Client: The target is an ABM domain-containing protein from Anaerolineae: MYVSILSGQVVKDNWVRLEEAYAKAIRHPPEGLLESFLIQDSESRTLWQIVSVWRSQEAYELGHEMKVTDTCTQLFCDAGSTPVRTAHRVSRHYSRV

The starting nanobody, numbered sequentially along its chain, is: EVQLVESGGGQVETGGSLRLSCQASGSIFSRYQMAWFRQRPGKEREFVATIGSSDGIPTYGSSVKGRFTISRDNAKSTVYLQMNSLKPEDTAVYYCYALSSREDSWGQGTQVTVSS

The predicted pose of the binder on its target:
Amino acid sequence: MYVSILSGQVVKDNWVRLEEAYAKAIRHPPEGLLESFLIQDSESRTLWQIVSVWRSQEAYELGHEMKVTDTCTQLFCDAGSTPVRTAHRVSRHYSRV
Amino acid sequence: EVQLVESGGGQVETGGSLRLSCQASGSIFSRYQMAWFRQRPGKEREFVATIGSSDGIPTYGSSVKGRFTISRDNAKSTVYLQMNSLKPEDTAVYYCYALSSREDSWGQGTQVTVSS
């Protein structure tokens, strides 16, 4: 299990554009994507993130390599933001069954 | 559960060619995105090439682009890696990888050795 986080500052005039682009993009998710969240920081409301949970590091790498201009990165760019991407090995997790 | 068996590895001289095969069984092959990874001596496993499940569009790692070609034959449940213009740095164990929305699976690997 592997987690990627894409973070960007998005002005209010572009929030709906970001949300609509995300909804369109997730209709055809990469094969290894298990979950995806488009989230807005509750205090710094211009801070938006896409948190993605991948089956494996290699599933993430394949999704990344096949999309050199990552669809998620392009969503932020289309909304006027240059995002920052980080990727994380999952050390511990819990899921309610 | 999909099972993967690689073949076609071996020893070849610099500038030579090899064709790797990966035979899939135990599931519907056309549902899987297929890939090759390799592990060079003393290095971590690295991406080589991938090919999509539906459209067959290939993507390559920068170190192999232009020299390697990935392809698939859904009728034979097989993915191939044609390796041309081989270099000593291509010496590695090559692993087949299958990925779907429900699972992923690895082959056991096949050794490729490129001599000077």

Consultant: All structures and outcomes here come from computational prediction, so real binding may differ.

Client: Take S100E+R102Y, in the binder's CDR3. Ser100 grazes target Glu31 and Arg55, and Arg102 makes a backbone hydrogen bond to Arg55. Is predicted binding diminished?

Consultant: Yes, diminished. The candidate has no reliable docked position, so there are no new contacts to read. Glu100 might repel target Glu31, but neither mutation is isolated.

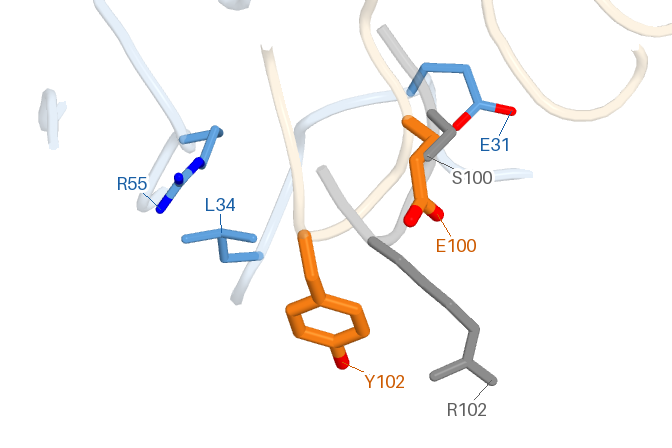
S100E+R102Y near target Glu31, Leu34 and Arg55, with old side chains gray, new ones orange and target residues blue. Dashes in these pictures mark polar contacts in a single prediction; the text counts only contacts that most of the models share.

Client: In S101N+D104A, binder Ser101 has backbone hydrogen bonds to target Glu31 and Arg55, while Asp104 rests against Arg55 and hydrogen-bonds to Ser56. Is this candidate expected to bind worse?

Consultant: Yes, far worse, and its placement is uncertain. Alanine cannot supply aspartate's side-chain hydrogen bond, which may matter, though Asn101 could contribute.

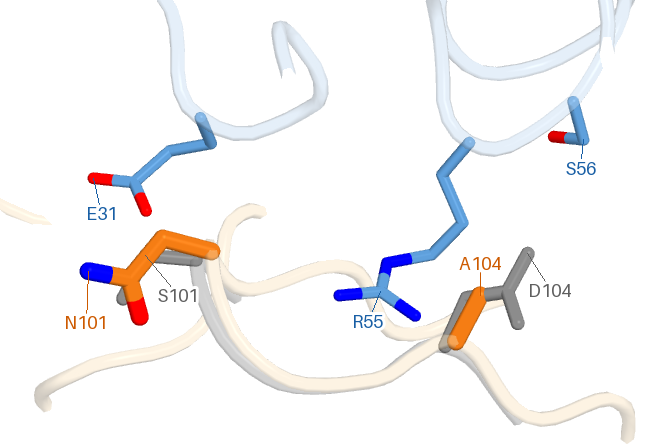
S101N+D104A near target Glu31, Arg55 and Ser56.

Client: L99N+S101R changes binder Ser101 again, plus CDR3's Leu99, which lies against target Glu31, Gly32 and Ala59. Characterise the predicted outcome.

Consultant: Severely impaired binding, with no dependable complex. Polar asparagine may be a poor substitute for leucine's hydrophobic surface, and Arg101 may be repelled by target Arg55.

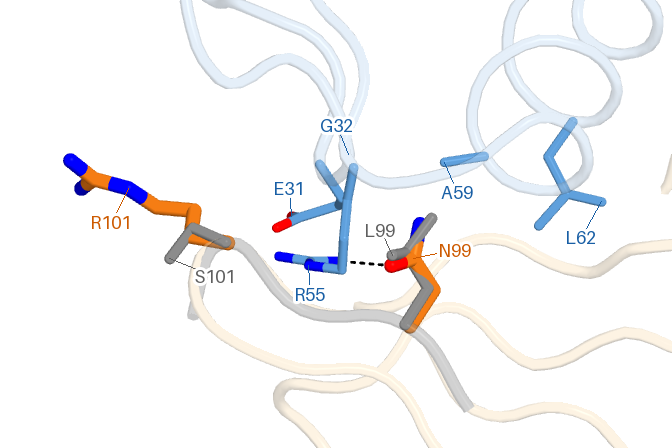
L99N+S101R near target Glu31, Gly32, Arg55 and Ala59.

Client: G52R+S100K+D104T alters binder Gly52 in CDR2, which brushes target Met66, along with Ser100 near Glu31 and Asp104 on Arg55 and Ser56. Does it undermine the incumbent's modelled binding?

Consultant: Yes, badly, and no clear arrangement emerges. Adding positive charges while removing an acid could disfavor the approach to target Arg55. The starting design remains the incumbent.

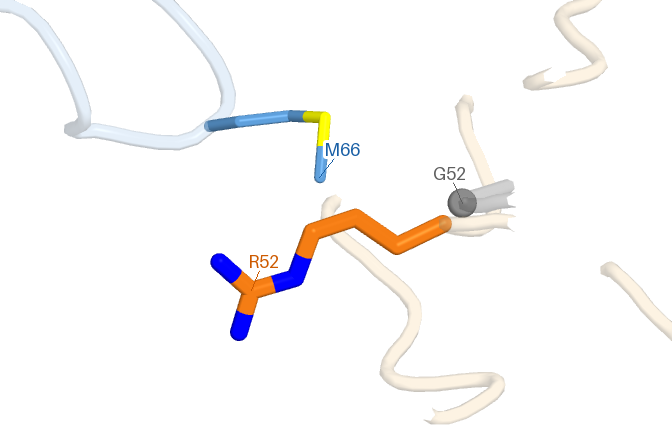
G52R near target Met66.

Client: Binder Thr50, in CDR2, sits against Leu62 and Met66 on a target helix. Indicate whether T50W raises, lowers or preserves predicted binding.

Consultant: It lowers it, and the docking becomes uncertain. Tryptophan suits hydrophobic neighbors chemically, but its large ring system probably lacks room here.

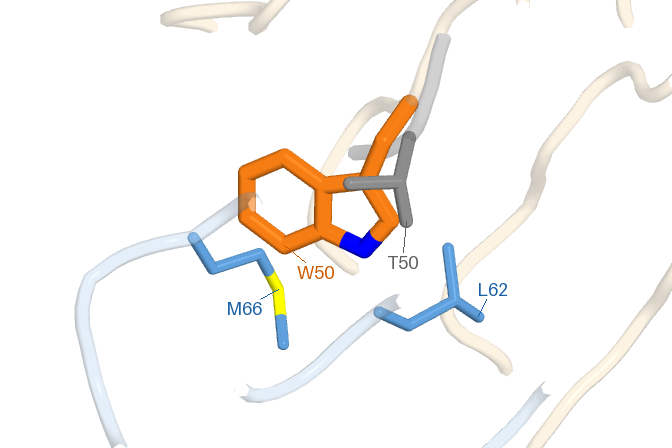
T50W near target Leu62 and Met66.

Client: Consider S101G+R102S+D104E. Binder Ser101 has backbone bonds to target Glu31 and Arg55, Arg102 has one to Arg55, and Asp104 contacts Arg55 and Ser56. What consequence is predicted?

Consultant: Binding becomes stronger, making this the incumbent. Gly101 keeps the Glu31 bond and trades the Arg55 one for a backbone-to-backbone bond with target Gly32. Ser102 retains the backbone bond to Arg55. Glu104 still bonds to Ser56 and adds a salt bridge with Arg55, although binder Tyr97 loses its own Ser56 bond. Glycine's flexibility and glutamate's reach may both help, but the credit cannot be divided.

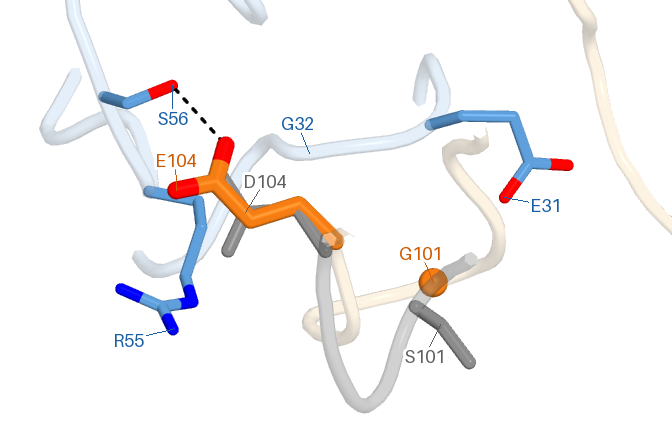
S101G and D104E near target Glu31, Gly32, Arg55 and Ser56.

Client: In T50F+Y97R+L99Y, binder Thr50 touches target Leu62 and Met66, CDR3's Tyr97 touches Leu62, and Leu99 touches Glu31, Gly32 and Ala59. Is predicted binding diminished?

Consultant: Yes, greatly, leaving no trustworthy complex. The larger rings may crowd the interface, while Arg97 would bring charge to hydrophobic target Leu62.

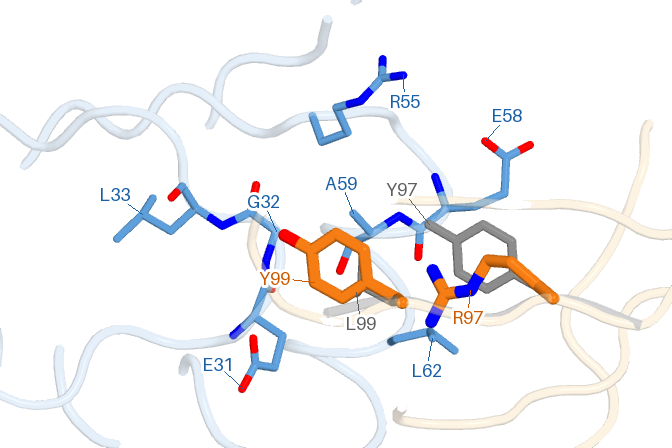
Y97R and L99Y, overlaid on the earlier design's pose, near target Glu31, Gly32, Ala59 and Leu62.

Client: L99S+G101Q+S102R replaces binder Leu99, on target Glu31, Gly32 and Ala59, plus Gly101 and Ser102, with their backbone bonds to Glu31, Gly32 and Arg55. Is it expected to bind worse?

Consultant: Yes, far worse, without a settled position. Losing leucine's nonpolar bulk is a plausible cause, though the other mutations complicate that reading.

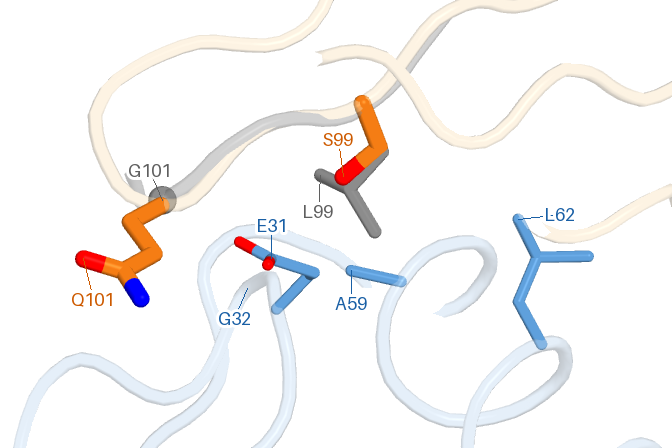
L99S and G101Q, overlaid on the earlier design's pose, near target Glu31, Gly32 and Ala59.

Client: For G52A+T59R+G101D, binder Gly52 skims target Met66, CDR2's Thr59 leans on Glu65, and Gly101 bonds to Glu31 and Gly32. Characterise the predicted outcome.

Consultant: Impaired binding. Ala52 and Arg59 both meet target Met66, but Asp101 loses the backbone bonds and puts negative charge beside Glu31. Binder Phe37 also leaves target Leu62. Repulsion and lost bonds plausibly outweigh the added packing.

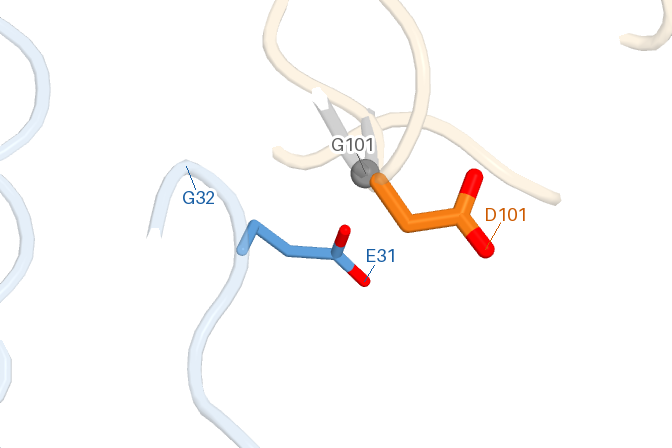
G101D near target Glu31 and Gly32.

Client: L99R+S102D changes binder Leu99, against target Glu31, Gly32 and Ala59, and Ser102, with its backbone bond to Arg55. Does it undermine the incumbent's modelled binding?

Consultant: Yes, severely. The charges look complementary to target Glu31 and Arg55, yet no credible complex forms. Position 99 may need hydrophobic fit more than a charge partner.

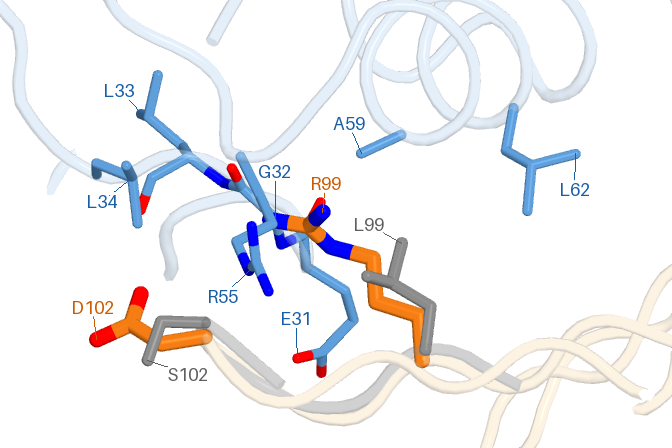
L99R+S102D, overlaid on the earlier design's pose, near target Glu31, Gly32, Arg55 and Ala59.

Client: In P58T+G101N+S102Y, binder Pro58 in CDR2 has no consistent target contact, Gly101 bonds to target Glu31 and Gly32, and Ser102 to Arg55. Does predicted binding rise, fall or hold?

Consultant: It falls sharply. Thr58 stays clear, Tyr102 keeps the Arg55 bond, and Asn101 bonds to Glu31 and Arg55 but not Gly32. Binder Ile57 gains target Met66, while binder Gln33 loses Met66 and Thr50 loses Leu62. Binder Glu104 also nears the like-charged target Glu58. Together, this suggests an unfavorable shift across the interface.

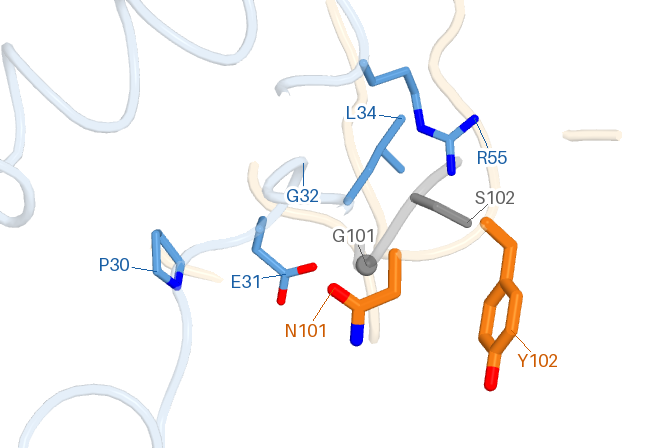
G101N and S102Y near target Glu31, Gly32 and Arg55.

Client: Binder Glu104 lies along target Arg55, forms a salt bridge with it and hydrogen-bonds to Ser56. What consequence is predicted for E104I?

Consultant: Binding becomes much weaker. Isoleucine still touches Arg55 but makes neither polar interaction, and binder Tyr97 regaining its Ser56 bond does not compensate. This lone mutation suggests that the acidic group matters beyond simple packing.

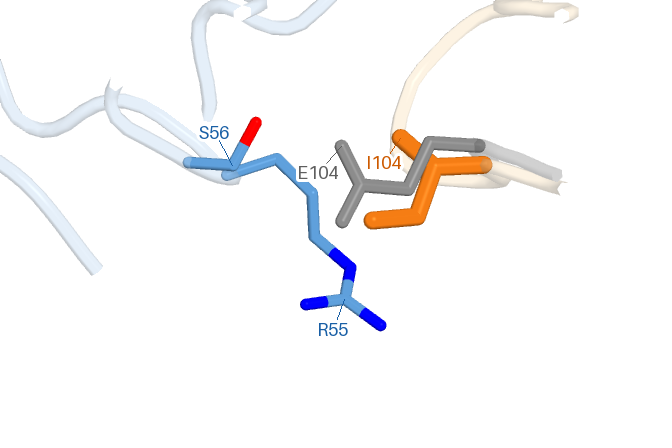
E104I near target Arg55 and Ser56.

Client: A35I+S100R changes binder Ala35 in CDR1, which touches target Leu62, and Ser100, which grazes Glu31. Is predicted binding diminished?

Consultant: Yes, greatly, and the placement is unreliable. Branched isoleucine may not fit where alanine meets Leu62, although this candidate alone cannot clear Arg100.

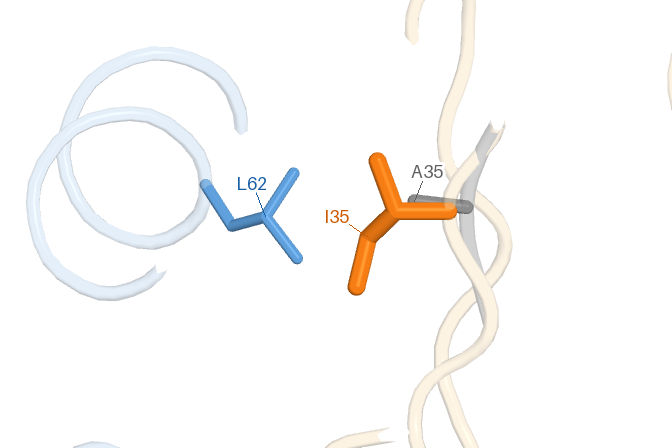
A35I, overlaid on the earlier design's pose, near target Leu62.

Client: T50E+S102T replaces binder Thr50, against target Leu62 and Met66, and Ser102, with its backbone bond to Arg55. Is it expected to bind worse?

Consultant: Yes, far worse, with no convincing docking. Burying glutamate against hydrophobic side chains is probably costly, and Thr102's share is unknown.

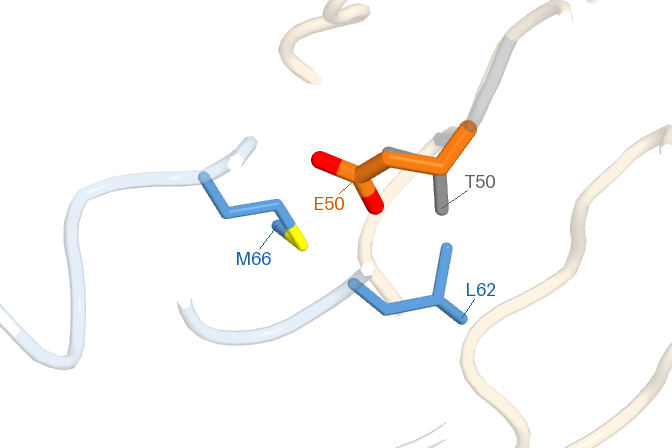
T50E, overlaid on the earlier design's pose, near target Leu62 and Met66.

Client: T50G removes that same binder side chain from target Leu62 and Met66. Characterise the predicted outcome.

Consultant: Improved binding, so it joins the incumbent. Gly50 only brushes Leu62. Binder Gln33 and Phe37 lose Leu62, while Gln33 gains target Glu31. The contacts do not readily explain the improvement, but extra room may let the helix settle, consistent with the poorer candidates carrying larger residues here.

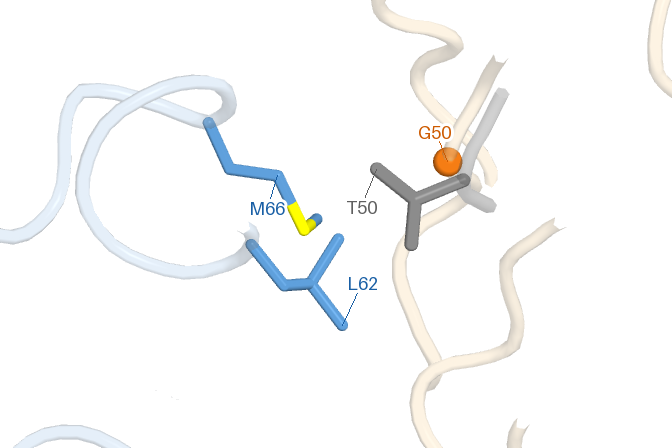
T50G near target Leu62 and Met66.

Client: Take Y97I+L99F. Binder Tyr97 now contacts target Glu58 and Leu62 and hydrogen-bonds to Ala59's backbone, while Leu99 contacts Glu31, Gly32, Ala59 and Leu62. Does this undermine the incumbent's modelled binding?

Consultant: Yes, badly. Ile97 makes no lasting contact. Phe99 meets target Glu58, Ala59 and Leu62 but leaves Glu31 and Gly32, and binder Glu104 approaches Glu58's negative charge. Hydrophobicity alone seems insufficient without the original shapes and tyrosine's hydroxyl.

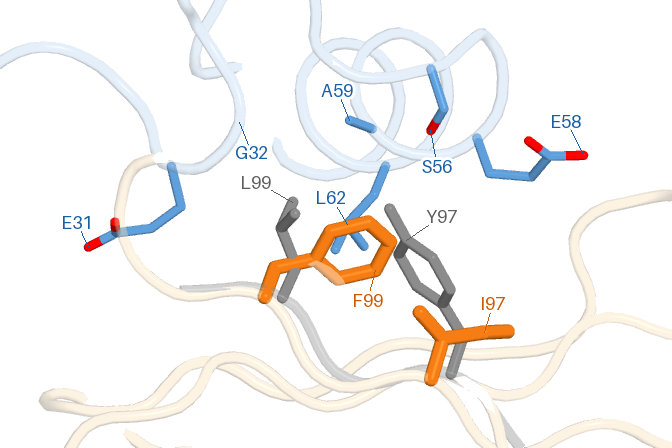
Y97I+L99F near target Glu31, Gly32, Glu58, Ala59 and Leu62.

Client: In S100F+G101Q+S102Y, binder Ser100 skims target Glu31, Gly101 bonds to Glu31 and Gly32, and Ser102 to Arg55. Indicate whether predicted binding is raised, lowered or preserved.

Consultant: It is roughly preserved, and the incumbent stays. Phe100 remains peripheral, and Gln101 and Tyr102 keep the same backbone bonds, which probably explains the tolerance. Gln101 and Tyr102 each appear in poorer candidates too, so their effects may depend on the accompanying mutations.

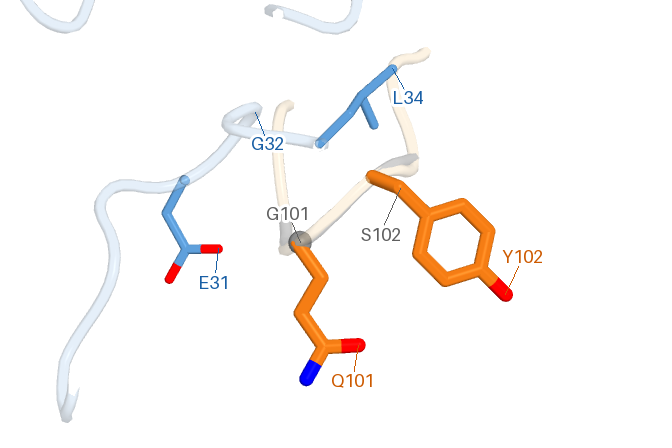
G101Q and S102Y near target Glu31, Gly32 and Leu34.

Client: S54G+S100R changes binder Ser54 in CDR2, which has no stable target contact, and Ser100, at the edge of target Glu31. What consequence is predicted?

Consultant: Binding becomes stronger, and both mutations are kept. Gly54 stays clear and Arg100 only grazes Glu31, while binder Thr59 gains a hydrogen bond to target Glu65's backbone. A more flexible CDR2 or attraction to Glu31 might help, but neither is isolated. Arg100's acceptance here also points toward Ile35 as the problem in A35I+S100R.

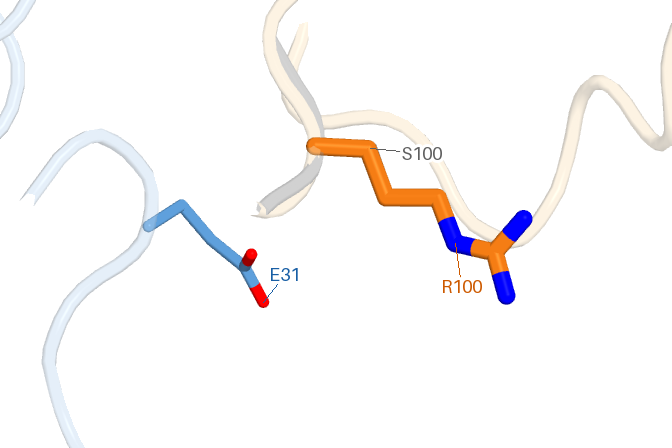
S100R near target Glu31.

Client: Which design is best overall?

Consultant: This incumbent, carrying T50G+S54G+S100R+S101G+R102S+D104E, has a confidently modelled interface and is predicted to bind far better than the start. Its sequence is: EVQLVESGGGQVETGGSLRLSCQASGSIFSRYQMAWFRQRPGKEREFVAGIGSGDGIPTYGSSVKGRFTISRDNAKSTVYLQMNSLKPEDTAVYYCYALRGSEESWGQGTQVTVSS

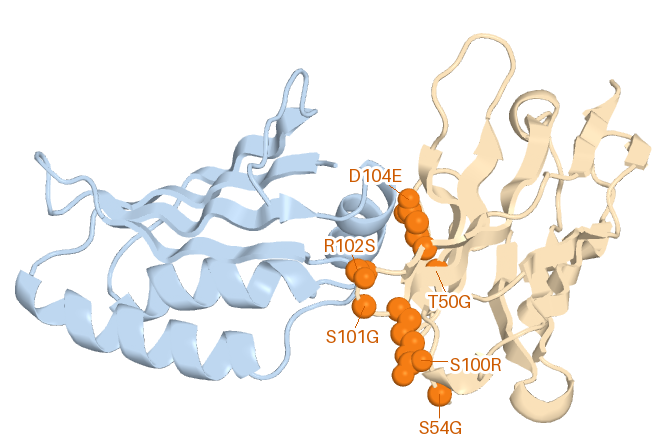
The final complex, with target pale blue, binder pale orange and side chains differing from the start as orange spheres.

Client: What does this target want from a binder?

Consultant: The predictions favor a close hydrophobic fit around target Leu62, supplied by binder Ala35, Phe47, Tyr97 and Leu99, with glycine at 50 leaving room. Tyr97 also bonds to target Ala59's backbone, and Leu99 reaches Glu31 and Gly32. Binder Gln33 and Thr59 cover target Met66, while framework Phe37 and Trp106 meet target Glu58, which forms a salt bridge with binder Arg45.

Along the target's loops, they favor glutamate at binder position 104 for Arg55 and Ser56, and backbone hydrogen bonds from 101 and 102 to Glu31, Gly32 and Arg55. Side chains at 100 to 102 can vary, apparently provided those bonds survive.

They disfavor bulk at 50 and a nonpolar residue at 104. On the less certain evidence of combined mutations, also avoid enlarging Ala35, replacing Tyr97 or Leu99, and placing acids at 50 or beside target Glu31.